Mutations in a minibinder designed against a TIGR03792 family protein

The starting design is an 86-residue minibinder that sits against a strand and a neighbouring helical surface of its target, a TIGR03792 family protein from Actinomycetota. All structures and outcomes here are computed predictions, not experimental measurements.

Target sequence, possibly one domain of the protein: MPINVLSSAMDVPDGWVNTKQLYPMDPPLAVEHLVYEVRASVFDHWRATEFEMWTKGEADRFPGFVGKETWVKDLGEWRQVSIVIYWRTLDDWLGIDPAWLDAQEARFAEIVGADNVRLVSAGHDDGHHWFKISEYR

Starting binder: MRLRLYQGDDGRSFLEIRLDDGHAVSIAFTMSPDEILARLREFFDEYGTEDDIREAAEQVAEMMRKSRSARAFLRMVLEALRELLR

Predicted starting complex, target first:
């Protein structure tokens, strides 16, 4: 006689219901991915300044700014930060006024200290772009 | 001369400057302005000419005009190349 295999449903807490949904992105969202290293000693200052100048600064200014996620890894003296920005279209991102970007970057560096933050990677190295096609949450 | 941005195996981005004879130098995004200057000076002292430095500066400036995410880095490279021409 074959042996019955226990179902994973036997481990589900009583009353548990999966309420997550699939959120497809159609059309897909263009993705800007930046990785920074930030000195741990200024991380809280960096985080507050970055939110005001970049996250809110872009969201308030650009209708194509859809959303942003920020991830952090503690490396001791440095924290590595991965920033993922979702744009409505690639052109909404690539059409940002370069003079505005230059001014924002110069002011940001002055406020947080240029030696305290360094860019590790930016955009696609080979000209190919990422697009977000879905979330499940 | 060809310039390209690329990502190494460790996830760090670089600017590669490749001369027509195949000699190349890579500048990591994480380098300071002083490190960038020193590395470019060493490279062009050995392999390049003043015309090569001038061409590299022109191509970095063009790349910077098209960039949205790496502009501050490319500006540091451009300033270093211009310093080599002084």

Binder Ser13 pairs backbone to backbone with target Val120, rests on Ser121 and hydrogen-bonds to Asp125. Binder Arg12, Phe29 and Thr30 gather along the target strand from Arg118 to Val120, which leaves the two positively charged arginines close together. On the helical side, binder Arg68 hydrogen-bonds to the backbone of target Leu94 and Ile96, while binder Arg71 and Arg75 form salt bridges with target Asp102.

Each round mutates the binder and uses a computational model to compare the result with the best design so far, called the reference.

Round 1. Q7E+K66R is far less likely to bind than the starting design, by the model. Binder Gln7, in the first strand, only grazes target Ser121 and Asp125, and binder Lys66, in the second helix, has no lasting contact. The variant cannot be placed reliably on the target. A glutamate near Asp125 may be repelled, but the effects of the two mutations are not separated.

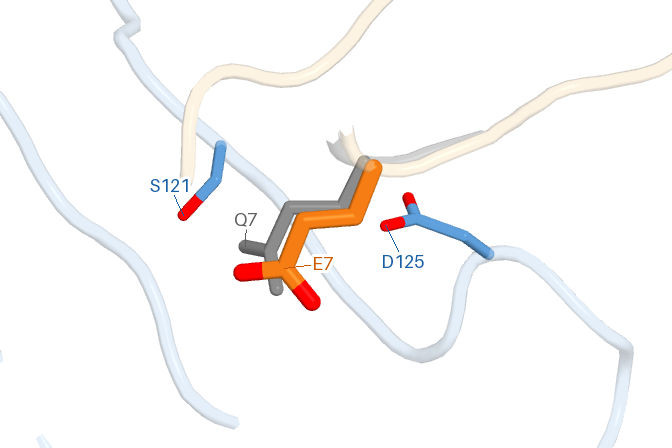
Q7E overlaid on the reference pose, with the old side chain in gray, the new one in orange and target Ser121 and Asp125 in blue. Here and below, any dashes link polar atoms that lie close in one sampled model; some don't hold up in repeat predictions, and the text doesn't count them.

Round 2. A70F is far inferior by the score. Binder Ala70 lies in a loop and brushes target Leu119, whereas the phenylalanine variant has no dependable binding position. The much larger side chain is evidently unhelpful in this sequence, though the contacts do not show why.

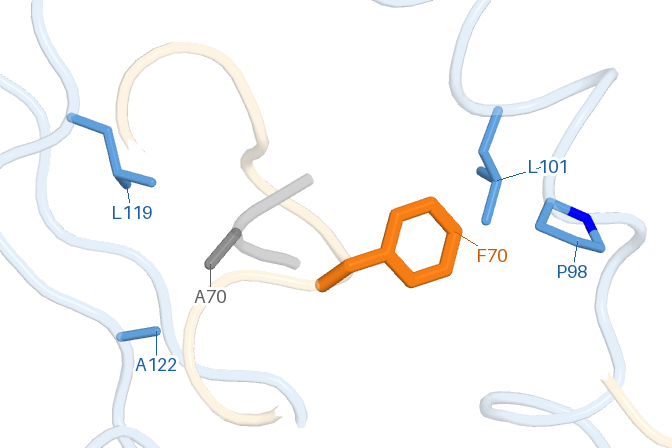
A70F with target Pro98, Leu101, Leu119 and Ala122.

Round 3. With F29K, the model finds binding much less likely. The ring of binder Phe29 extends from a loop onto target Leu119 and Val120, and no well-defined complex emerges with lysine in its place. A charged group is probably a poor match for these nonpolar neighbours, which cannot compensate it for the loss of surrounding water.

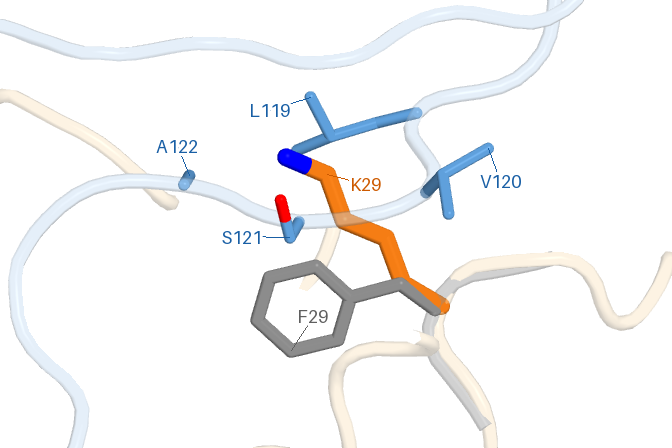
F29K overlaid on the reference pose, beside target Leu119 to Ala122.

Round 4. R68Y is inferior by the score. Like the loop arginine it replaces, binder Tyr68 lies against target Leu94, Pro98 and Leu101 and hydrogen-bonds to the Leu94 backbone. The bond to the target Ile96 backbone is lost, however. Arginine's guanidinium group can donate to several carbonyls at once, and a tyrosine hydroxyl seems only a partial substitute.

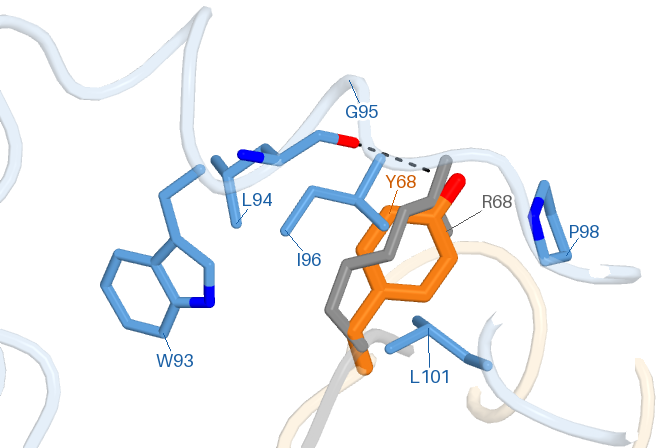
R68Y among target Leu94, Ile96, Pro98 and Leu101.

Round 5. S13V makes binding far less likely, by the model. Binder Ser13, in the second strand, combines backbone pairing to target Val120 with a hydrogen bond to Asp125, and the valine variant finds no convincing placement. Valine generally suits strands, but it lacks a hydroxyl and its branched side chain may crowd the point where the backbones meet.

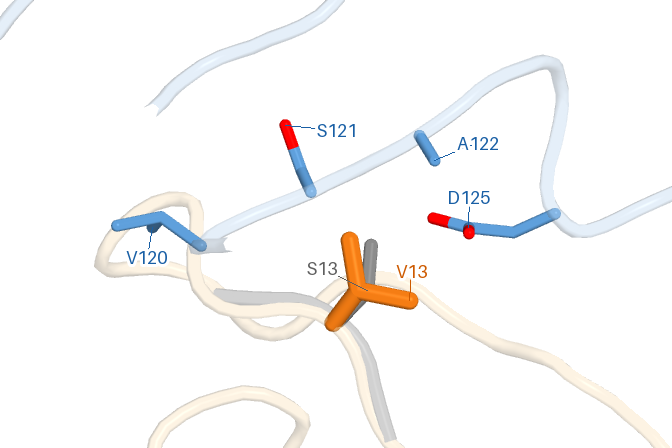
S13V overlaid on the reference pose, near target Val120, Ser121, Ala122 and Asp125.

Round 6. A70F+A72K is superior by the score and becomes the reference. Where binder Ala70 skimmed target Leu119, Phe70 settles against target Ala122 and His124. In the binder's third helix, Ala72 hardly reached target Glu105, but Lys72 lies along it and forms a salt bridge. Binder Ser69 also gains contact with target Leu34. Since A70F alone fared badly in round 2, the lysine makes the difference, perhaps by steadying an arrangement in which the ring fits. Whether A72K would help by itself is untested.

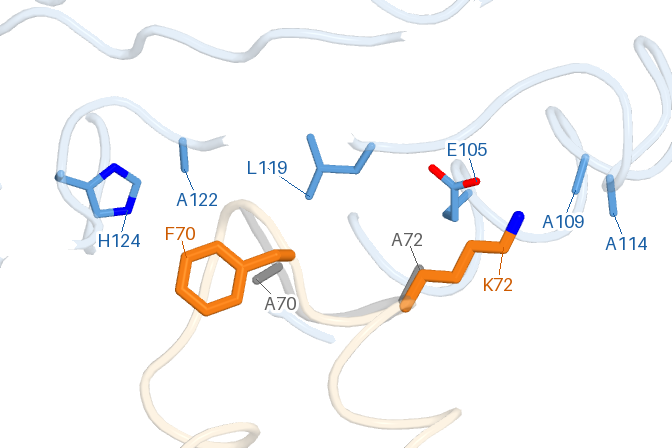
A70F+A72K with target Glu105, Leu119, Ala122 and His124.

Round 7. By the model, L5M+F70W is much less likely to bind. In the reference, binder Leu5 touches target Asp125 from the first strand, and binder Phe70 rests on target Ala122 and His124. The variant's position is too uncertain to assign contacts. Tryptophan may be too large for the site, although the methionine could also be responsible.

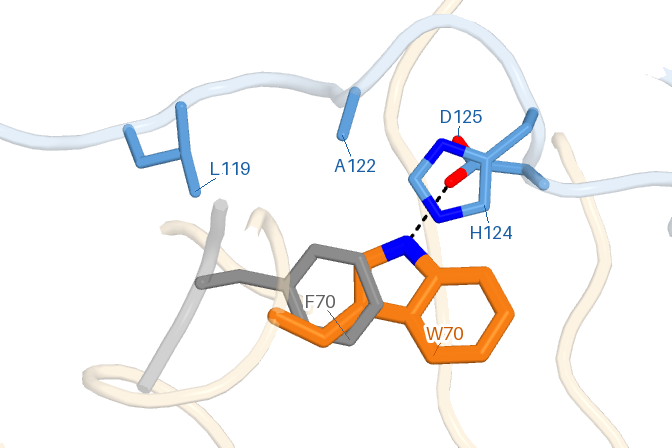
F70W with target Leu119, Ala122, His124 and Asp125.

Round 8. Q7R is more likely to bind, by the model, and joins A70F+A72K in the reference. Binder Gln7 made only glancing contact with target Ser121 and Asp125. Arg7 presses against both, forms a salt bridge with Asp125 and hydrogen-bonds to the backbone of target Ala122. Binder Ser13 also gains a bond to that backbone and closer contact with Asp125. A long, positive side chain appears well suited to this acidic spot, consistent with the poor result of the glutamate-containing variant in round 1.

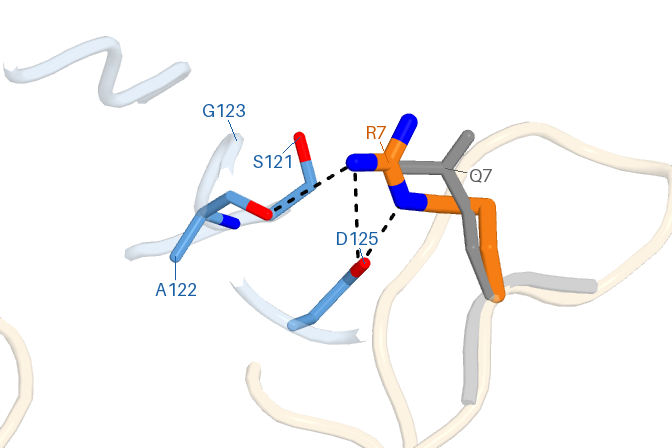
Q7R beside target Ser121, Ala122, Gly123 and Asp125.

Round 9. The score rates R75P far inferior. The salt bridge from binder Arg75 to target Asp102 disappears, and proline offers no persistent contact in return. The losses spread: binder Lys72 gives up its salt bridge to target Glu105, binder Arg7 its packing against target Asp125, and binder Ser13 its bond to the target Ala122 backbone. Proline lacks the amide hydrogen a helix needs, so it may distort the third helix and shift the whole binder.

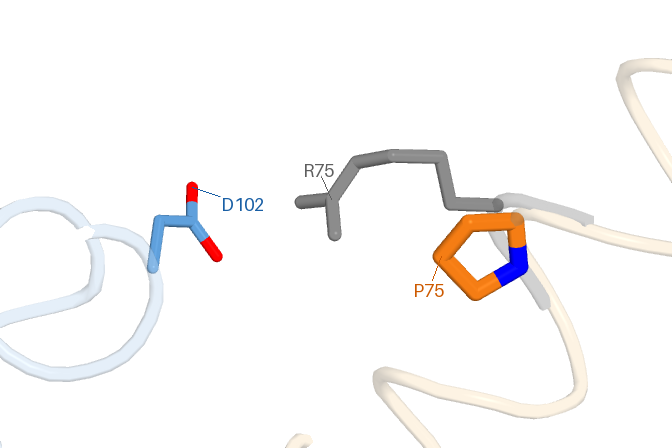
R75P with target Asp102.

Round 10. F14Y proves superior by the score and is carried forward. Binder position 14 follows Ser13 in the second strand, but neither phenylalanine nor tyrosine there touches the target consistently. The contacts do not explain the gain from the added hydroxyl.

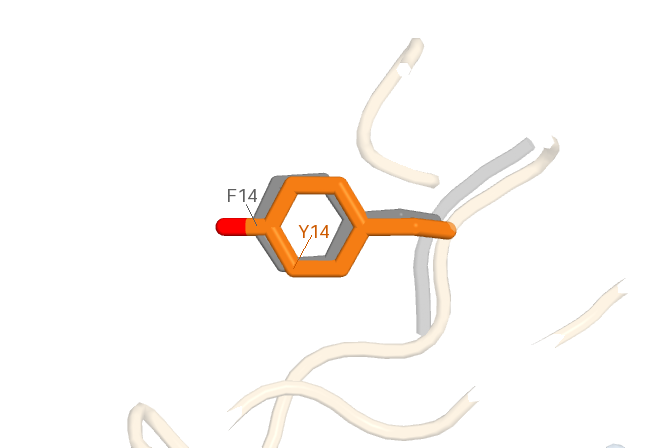
F14Y, with no target residue near enough to be drawn.

Round 11. S13V+R75K leaves the design far less likely to bind, by the model. In the reference, binder Ser13 hydrogen-bonds to target Val120, Ala122 and Asp125, and binder Arg75 pairs with target Asp102. The variant yields no trustworthy complex. Lysine preserves the positive charge, and S13V was very damaging alone in round 5, so valine is the likelier cause. The effect of R75K itself remains unknown.

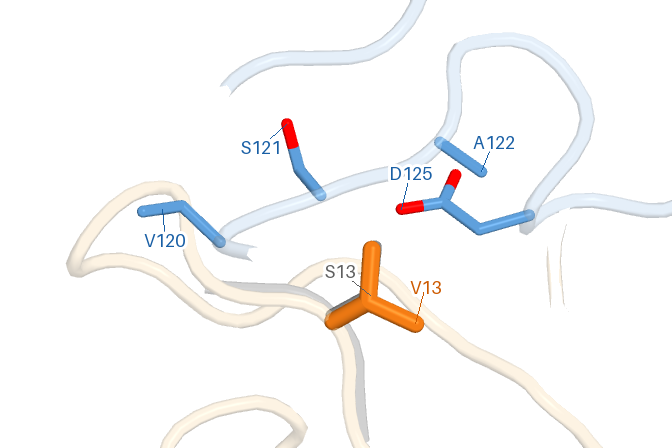
S13V laid onto the reference pose, with target Val120, Ser121, Ala122 and Asp125.

Round 12. Q59E is about level with the reference by the score, and is not retained. Binder position 59 lies in the second helix and makes no sustained target contact as either glutamine or glutamate. The new negative charge is presumably too far from the interface to matter.

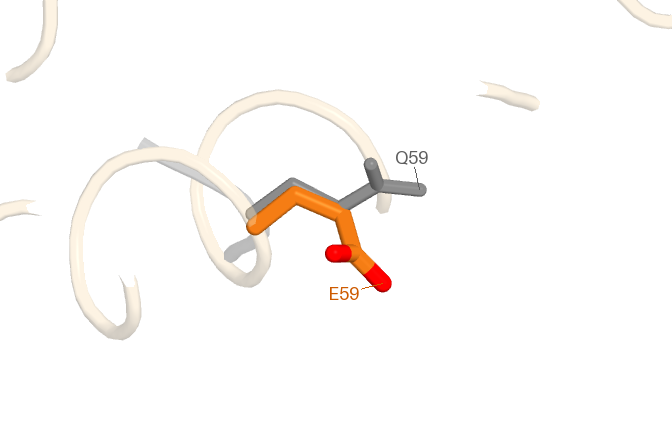
Q59E, with no target residue within drawing range.

Round 13. For F29Y, binding is much less likely, by the model. Binder Phe29 covers target Leu119, Val120 and Ser121, and adding just a hydroxyl leaves the complex poorly defined. The tip of the ring may have no spare room, or no partner for a polar group. As with lysine in round 3, a longer and more polar side chain seems unwelcome here.

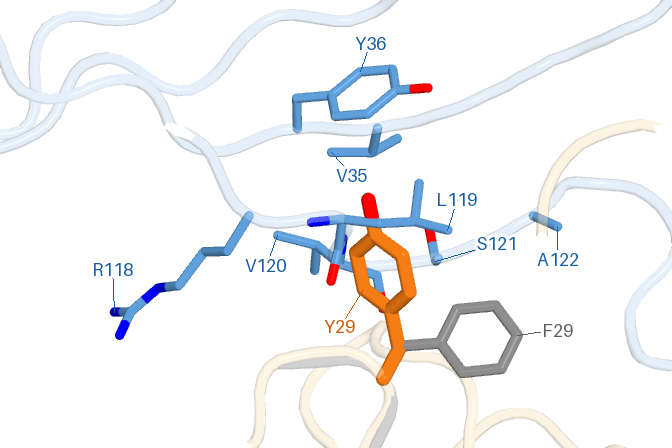
F29Y overlaid on the reference pose, with target Val35, Tyr36 and Arg118 to Ala122.

Round 14. R7L is inferior to the reference by the score. Binder Leu7 only brushes target Ser121 and Asp125, much as the original glutamine did. It can supply neither arginine's salt bridge to Asp125 nor its hydrogen bond to the target Ala122 backbone. This suggests that the position depends on charge and reach more than on nonpolar bulk.

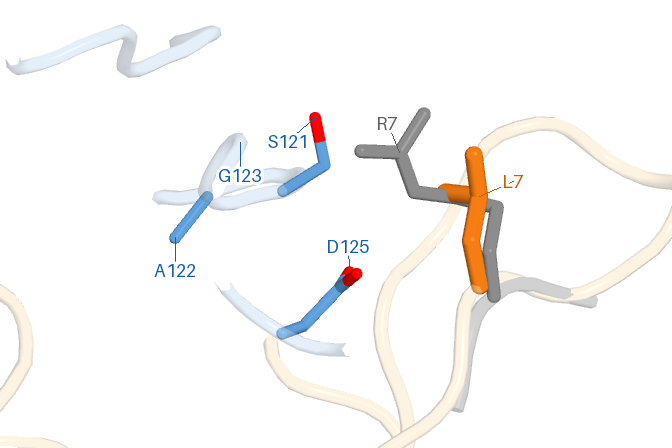
R7L beside target Ser121, Ala122, Gly123 and Asp125.

Round 15. By the score, T30S+K72L is far inferior. Binder Thr30 rests on target Arg118 and Val120 from its loop, and binder Lys72 lies against target Glu105, though without a steady salt bridge in the current reference. The variant has no reliable placement. Serine removes a methyl group that may aid packing, and leucine sets a nonpolar group beside an acid, so either could contribute.

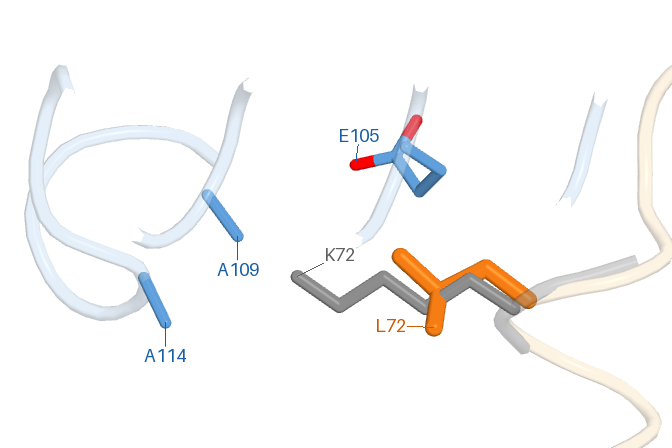
K72L overlaid on the reference pose, near target Glu105, Ala109 and Ala114.

Round 16. The model finds F29A less likely to bind. Binder Ala29 still touches target Leu119 but no longer reaches Val120 or Ser121, and the interface rearranges. Binder Tyr6 gains backbone pairing with target Asp125, and binder Phe70 picks up target Leu119 and Asp125. Meanwhile binder Leu5 and Arg68 lose their packing against target Asp125 and Ile96, respectively, and binder Ser69 loses a hydrogen bond to target Glu32. Alanine costs less than lysine or tyrosine did, perhaps because a gap is easier to accommodate than a buried polar group.

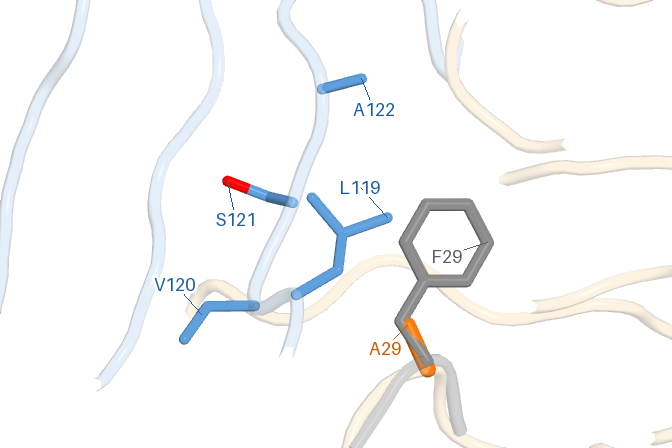
F29A beside target Leu119 to Ala122.

Round 17. L5M+R68V comes out far inferior by the score. Binder Met5 does not maintain leucine's contact with target Asp125. Binder Val68 nestles against target Trp93, Leu94 and Leu101, but loses arginine's contact with Pro98 and its hydrogen bonds to the Leu94 and Ile96 backbone. Those missing bonds are a plausible cause, although L5M, also present in round 7, is never tested alone.

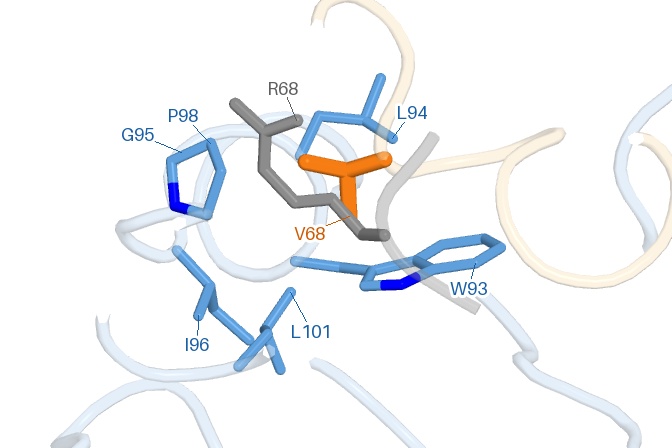
R68V among target Trp93, Leu94, Ile96, Pro98 and Leu101.

Round 18. R68S makes binding less likely, by the model. Binder Ser68 keeps a hydrogen bond to the target Leu94 backbone, and binder Ser69 gains one to target Trp93. Arginine's bond to target Ile96 is gone, as is its packing across Leu94, Ile96, Pro98 and Leu101. Serine and tyrosine differ greatly in size yet both avoid a severe drop, which suggests that donating to the Leu94 backbone preserves part of arginine's role.

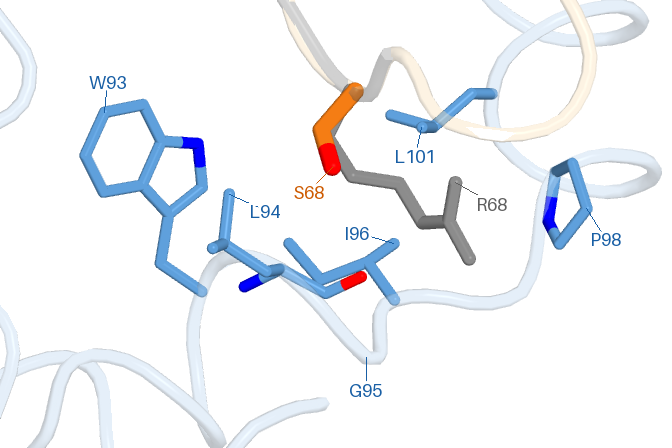
R68S with target Trp93, Leu94, Ile96, Pro98 and Leu101.

Round 19. R68E is far inferior by the score. Binder Arg68 donates hydrogen bonds to the backbone of target Leu94 and Ile96, and with glutamate there the binder has no well-supported position. A carboxylate cannot donate such bonds and would probably be repelled by the carbonyl oxygens.

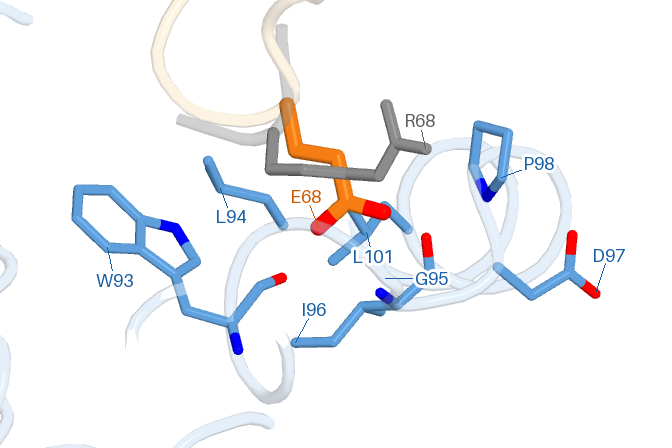
R68E overlaid on the reference pose, with target Trp93 to Pro98 and Leu101.

The best design overall is the reference established in round 10, Q7R+F14Y+A70F+A72K. By the model, it is far more likely to bind than the starting design, and its interface is predicted with confidence.

Final binder: MRLRLYRGDDGRSYLEIRLDDGHAVSIAFTMSPDEILARLREFFDEYGTEDDIREAAEQVAEMMRKSRSFRKFLRMVLEALRELLR

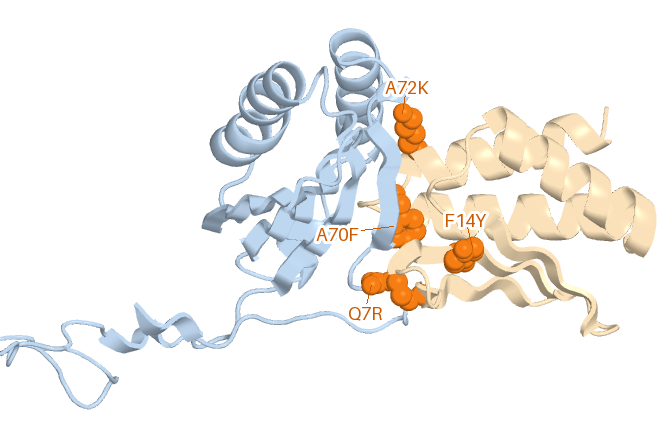
The final complex, with the target in pale blue, the binder in pale orange and the side chains of Q7R+F14Y+A70F+A72K as orange spheres.

The predictions favor a binder that grips both the target's strand and its helical surface. Along target Arg118 to Asp125, they favor a small hydroxyl side chain at binder position 13, where the backbones pair, and an arginine at position 7 that reaches target Asp125 and the Ala122 backbone. Binder position 29 does best with a plain nonpolar ring over target Leu119 to Ser121. Phenylalanine at binder position 70 adds packing against target Ala122 and His124, but is favored only in the company of binder Lys72. Binder Leu5 and Thr30 provide further contact of untested individual value, and binder Tyr14 is preferred for no visible reason.

On the helical side, the predictions favor long, positive side chains. Binder Arg68 bonds to the backbone of target Leu94 and Ile96 while lying across Pro98 and Leu101, binder Arg71 and Arg75 pair with target Asp102, and binder Lys72 lies beside target Glu105. The changes to avoid in the binder are valine at 13, a polar-tipped or much smaller side chain at 29, proline at 75 in the third helix, and replacement of the arginines at 7 and 68, particularly by an acid at 68.